Side-chain changes in a minibinder against the ribonuclease VapC

The site on the ribonuclease VapC from Actinomycetales bacterium mxb001 poses a mixed chemical problem. Acidic and polar side chains on its helices lie among aromatic rings and loops bearing proline and leucine, so a binder must cover nonpolar surface without stranding the charges nearby. The binder here is an 80-residue minibinder.

Target sequence: MIVPDVNLLLYAMNYDSDQHEAAWTWWESAQHGPERIGLAWSVITAYIRLTTSPVVMPRPLSVEQATADARSWTESPLTDMLVPGSEHLHVMERLLDEAGNGGELTSDAHLAALAMENAGTVFSTDHDFARFPSIRWVNPLDR

Starting binder sequence: MLSEEEIKEIVKKAIEEVYEENLTEEEKSRLTEEDMEQIEKLAELTLKRIERHKEGYKDPGESLKEGIFMAFKYFIKKNQ

A model of the two together, with the target as the first chain:
């Protein structure tokens, strides 16, 4: 199971990013198998927030455009929407203990915990995921 | 701008082409009606993405058929 971080989706949908073509090619291919996509609602809400923000984006998307993108991912038959299990906070605590820190790592730990609960791999360009030795993490753009 | 009817027609034609030209009889036998409905849904989402993001696709027709082929392989392998 591929569990994408928001940064990959931002690169894929931002034509002005230096990593756009690589992220786009990877993300389009990933949506057709052979692995399932595991999507977190925290990733979807961050995508919509960041892509519609004129502070973040030089050419922000409309809400209609951002939600059309999100809908194409959430409605896919190859997508599982990830929901925290009963042990979710305990898994997050272990991950934050492994990193020796909280703060800005808390959202990364949430995504990592969702991936662990579903036997998934976190796909992200954010090297902070290396601070969680118990998870599988891949940077799909690294070559 | 493609209508919903045009999208469904393009997708059904592309699915039939990949199914007949790229699958063995044994592979075809592993696909259920439910699998075909899910492949159709995925292909519709893919074609709608192609229409929203025209610059991201060098060859839209081939991109759609590649996505359909990969979806077929997923459902065939899932049923093994």

The binder's third helix runs past target E28, H32, D69, E75 and P77, the following loop meets target W24, and the fourth helix reaches target P34, R36 and L78. All structures and outcomes described here are computed, and none has been tested by experiment. Each variant alters the incumbent, the best binder so far, and is compared with it.

1. With L42I, predicted binding comes out stronger than for the starting design. In the third helix, leucine touches target H32, P77 and L78, whereas isoleucine keeps only P77 and L78; binder R49 also settles against target Q31. The branched side chain may fit this nonpolar loop better, although the contacts alone do not explain the gain. L42I is carried forward.

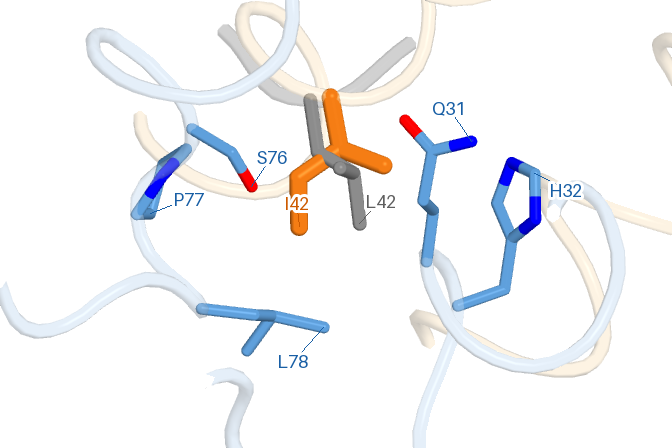
L42I near target H32, P77 and L78, with the old side chain gray, the new one orange and target residues blue. In every panel, a dashed line is a polar contact in that particular model; the text goes by what most predictions agree on, which may be fewer bonds.

2. R49K modifies the same helix, and predicted affinity falls. Lysine retains the salt bridge to target E28 but gives up arginine's hydrogen bond to Q31 and its packing against Q31 and S72. Binder T46 and F75 also lose their links to target H32 and L78. Charge alone seems insufficient, perhaps because the broad guanidinium group can serve several partners at once.

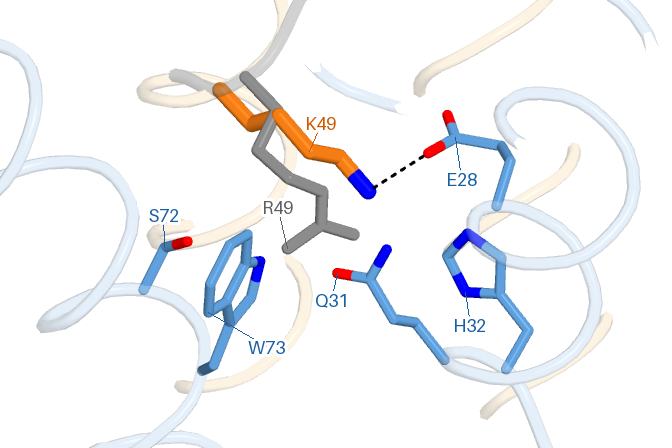
R49K with target E28, Q31, H32 and S72.

3. One would expect the R49Y variant to bind far more weakly than the incumbent. No reliable bound structure emerges, so the tyrosine's contacts are unknown. A rigid, neutral ring cannot reproduce the salt bridge to target E28 and may fit poorly where arginine lies.

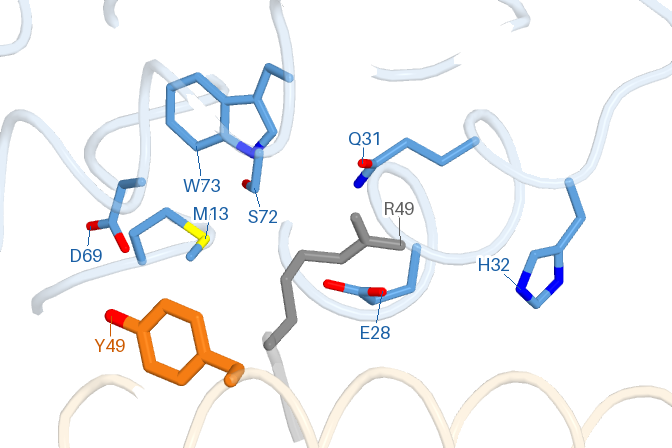
R49Y with target E28, Q31, H32 and S72.

4. With K41E/Y74L in place, modelled binding is far weaker, and the binder's placement becomes uncertain. In the incumbent, K41 pairs with target E75, while Y74 in the fourth helix lies against target P34, R36 and L78 and hydrogen-bonds to R36. Charge reversal and loss of the phenolic ring are both plausible causes, which this variant cannot separate.

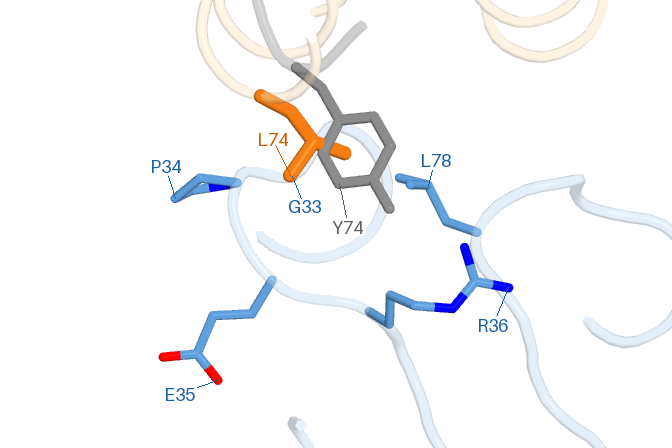
Y74L with target P34, R36 and L78.

5. The prediction is that L45V greatly weakens binding. Leucine, in the middle of the third helix, rests on target S76; valine touches S72 and E75 as well. However, binder K41 loses its salt bridge to target E75, and binder Q38 and F75 leave target P77 and L78. The shorter side chain may change how the helix sits, at its neighbours' expense.

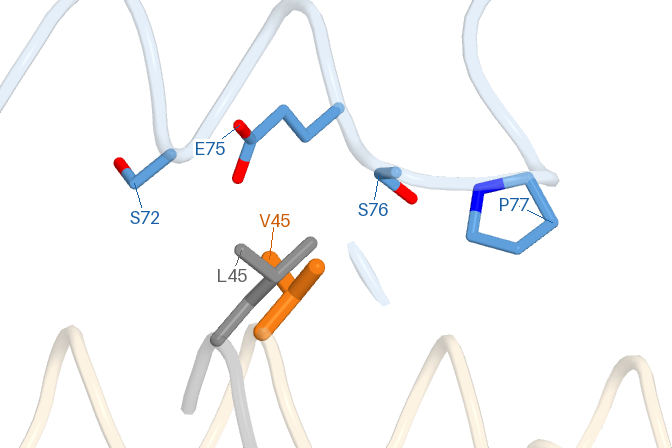
L45V with target S72, E75, S76 and P77.

6. With G56N, computed binding comes out stronger than for the incumbent. The loop glycine offers only a backbone hydrogen bond to target W24. Asparagine instead packs against target Y15 and W24 and hydrogen-bonds to H20, while binder R49 shifts its packing from target Q31 and S72 to W24. A small amide plausibly suits this patch of rings with polar edges. G56N joins L42I in the incumbent.

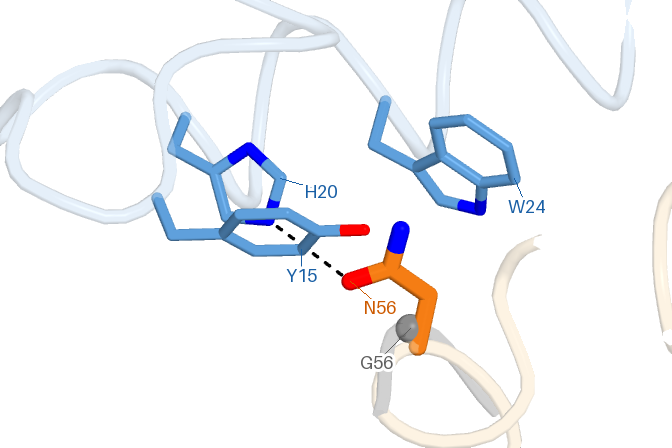
G56N with target Y15, H20 and W24.

7. The change K41N lowers predicted affinity. Asparagine still touches target P77, but the salt bridge to E75 disappears, as does the contact of binder F75 with target L78. The position appears to need more than packing against proline.

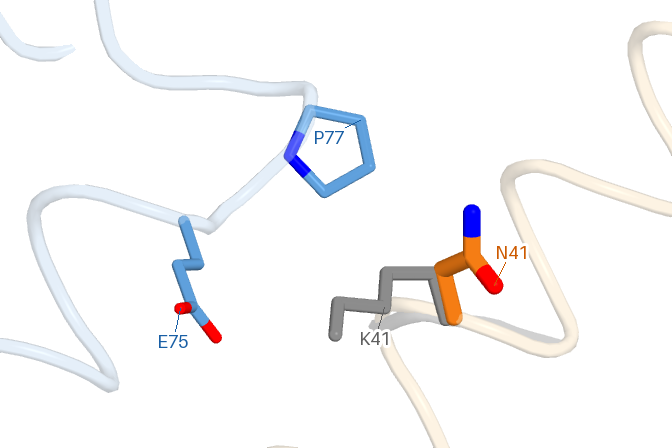
K41N with target E75 and P77.

8. One would expect the L45N/G67N variant to bind far more weakly than the incumbent. In the incumbent, L45 covers target E75 and S76, and G67 in the fourth helix only grazes target H32; the variant yields no dependable complex. Burying a polar amide or crowding the space beside the histidine could be responsible, and neither change is tested alone.

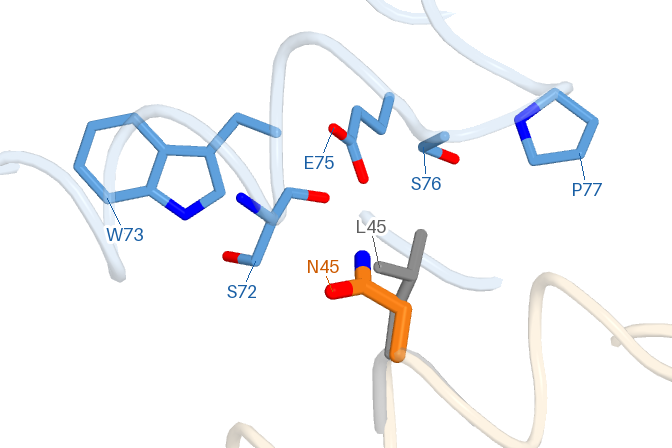
L45N, laid onto the earlier design's pose, with target S72, E75 and S76.

9. With A71M in place, modelled binding is weaker. Alanine in the fourth helix scarcely reaches target H32, whereas methionine packs against it, as binder T46 now does too. Yet binder Y74 loses its hydrogen bond and packing with target R36, and binder F75 leaves target L78. The added bulk probably displaces the helix.

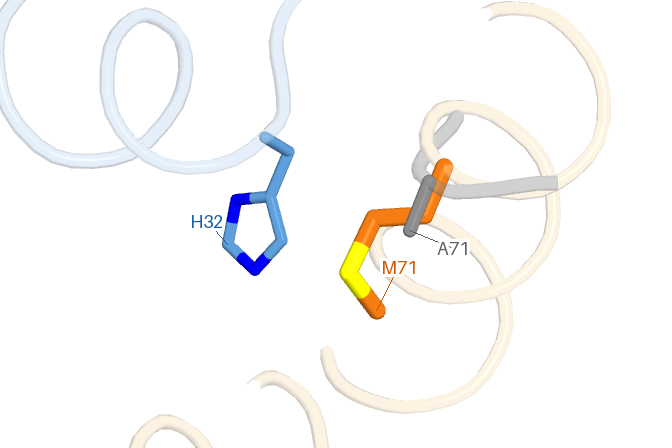
A71M with target H32.

10. The prediction is that K41E weakens binding. Glutamate keeps the contact with target P77 but replaces the salt bridge to E75 with a likely repulsion, and binder L45 loses touch with that same glutamate. The loss is milder than for K41E/Y74L, suggesting that Y74L contributes there, although the two variants derive from different incumbents.

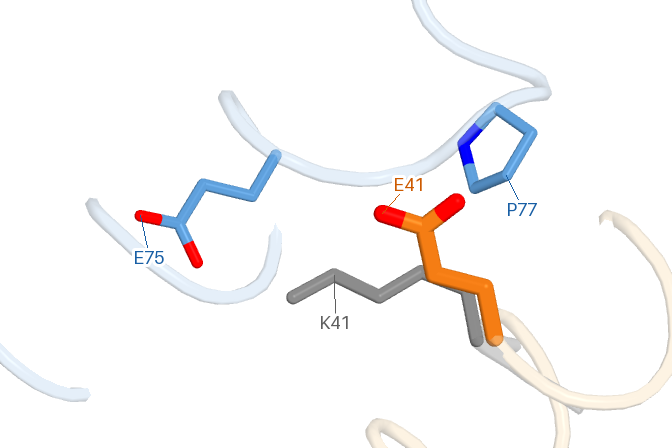
K41E with target E75 and P77.

11. With R52F, predicted binding comes out about equal to the incumbent's. At the end of the third helix, phenylalanine preserves packing on target A68 but forfeits the salt bridge to D69 and hydrogen bond to S72. Binder R49 rearranges, trading its W24 contact and Q31 hydrogen bond for packing on target Q31 and S72 and a hydrogen bond to the S72 backbone. This may compensate, but the incumbent keeps R52.

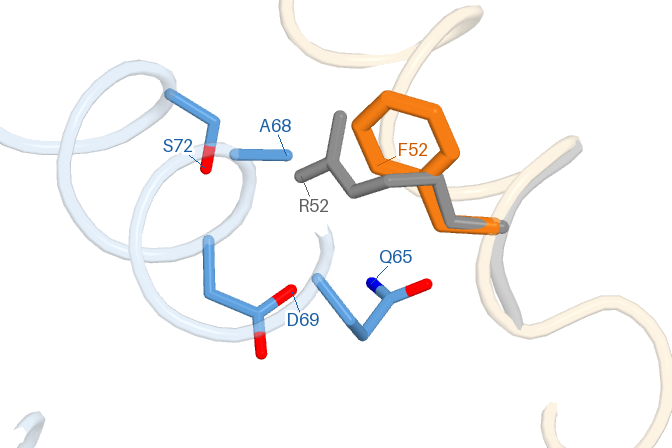
R52F with target A68, D69 and S72.

12. Under K41R/F75Y, computed affinity holds steady. Arginine reproduces lysine's contacts with target E75 and P77, and tyrosine rests on target L78 as phenylalanine does, although binder L45 loses target E75. The pair preserves positive charge and aromatic packing, which probably explains its neutrality. Neither change is retained.

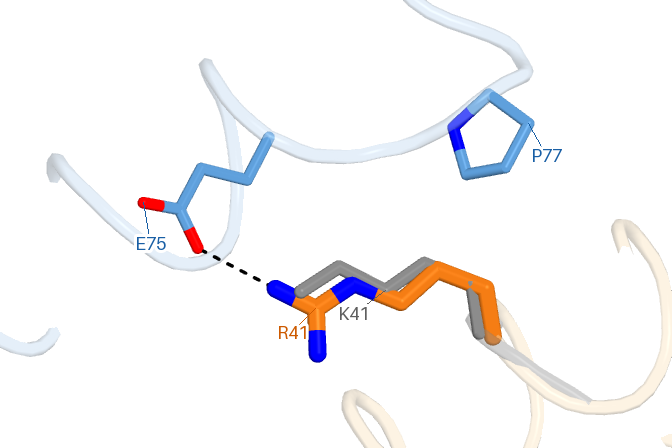
K41R with target E75 and P77.

13. One would expect the Q38D/H53Y variant to bind more tightly than the incumbent. Aspartate in the third helix touches target P77 as glutamine does, and the loop tyrosine, like histidine, packs on target W24 and hydrogen-bonds to D69. Binder L45, R49 and R52 lose packing with target E75, W24 and A68, respectively. The larger ring might cover the tryptophan better, but the contacts neither explain the gain nor assign it to one change. Both enter the incumbent.

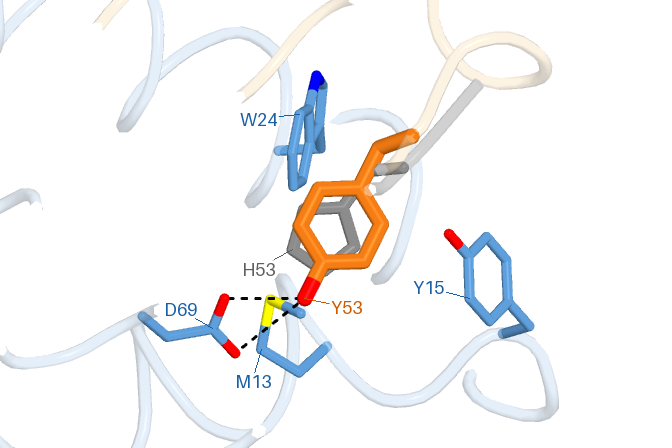
H53Y with target Y15, W24 and D69.

14. With E16K/F72M in place, modelled binding is about the same. These positions, in the first and fourth helices, make no persistent contact with the target before or after, which presumably accounts for the result. The incumbent stands.

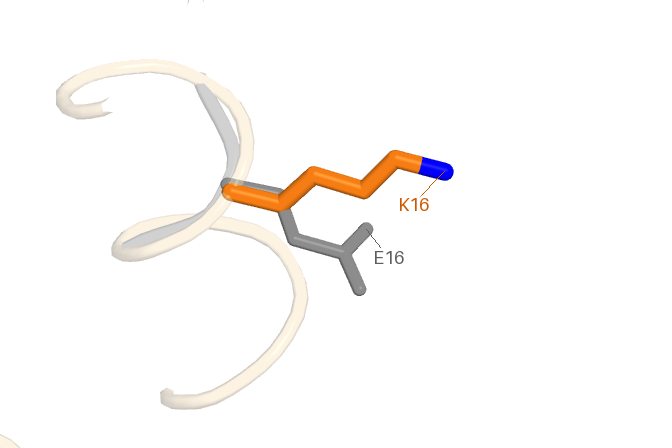
E16K, with no target residue close enough to be drawn.

15. The prediction is that E40F/A71S leaves binding essentially unchanged. Position 40 in the third helix stays clear of the target, serine only brushes target H32 as alanine does, and binder R49 regains contact with target W24. A small side chain seems tolerable at 71, but the pair is not adopted.

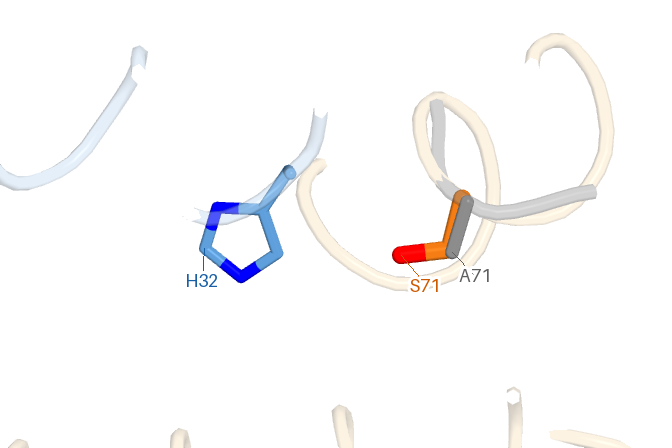
A71S with target H32.

16. With A71K, predicted binding comes out far weaker than for the incumbent, and no trustworthy arrangement of the complex is found. Lysine brings length and charge where alanine just reaches target H32. Together with the methionine and serine results, this suggests that space here is limited.

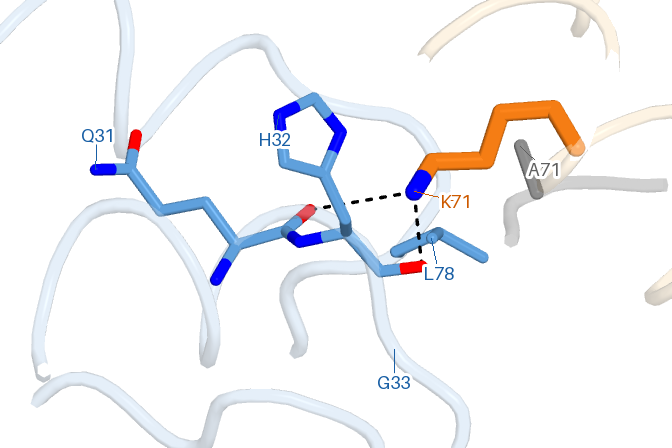
A71K with target Q31, H32, G33 and L78.

The best design overall is variant 13, which carries Q38D/L42I/H53Y/G56N. It is predicted to bind far better than the starting design, with a confidently modelled interface.

Final binder sequence: MLSEEEIKEIVKKAIEEVYEENLTEEEKSRLTEEDMEDIEKIAELTLKRIERYKENYKDPGESLKEGIFMAFKYFIKKNQ

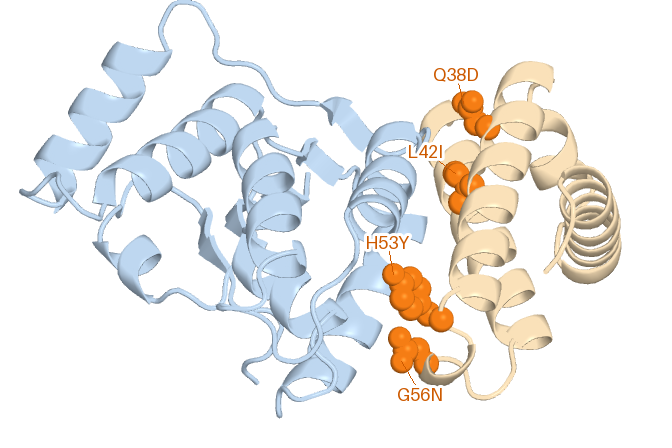
The final complex, with the target pale blue, the binder pale orange and side chains that differ from the start as orange spheres.

For this target, the predictions favor a third helix that combines positive charge with well-fitted aliphatic side chains. Binder position 49 calls for arginine against target E28 and Q31, and position 41 for lysine, or probably arginine, against target E75. The salt bridge from binder R52 to target D69 appears more dispensable. Isoleucine is favored at 42, against target P77 and L78, and leucine at 45, over target S76.

In the binder's loop, the predictions favor asparagine at 56 beside target Y15 and W24, and tyrosine at 53, though the latter is supported only together with aspartate at 38. Binder Y57, T46 and M70 contact target W24, E28 or H32 but are never varied. In the fourth helix, Y74 against target P34 and R36 and an aromatic ring at 75 against target L78 appear worth keeping. The changes to avoid are loss of positive charge at binder position 41, lysine or tyrosine at 49, shortening of L45, and long side chains at 71, where the model favors a small residue beside target H32.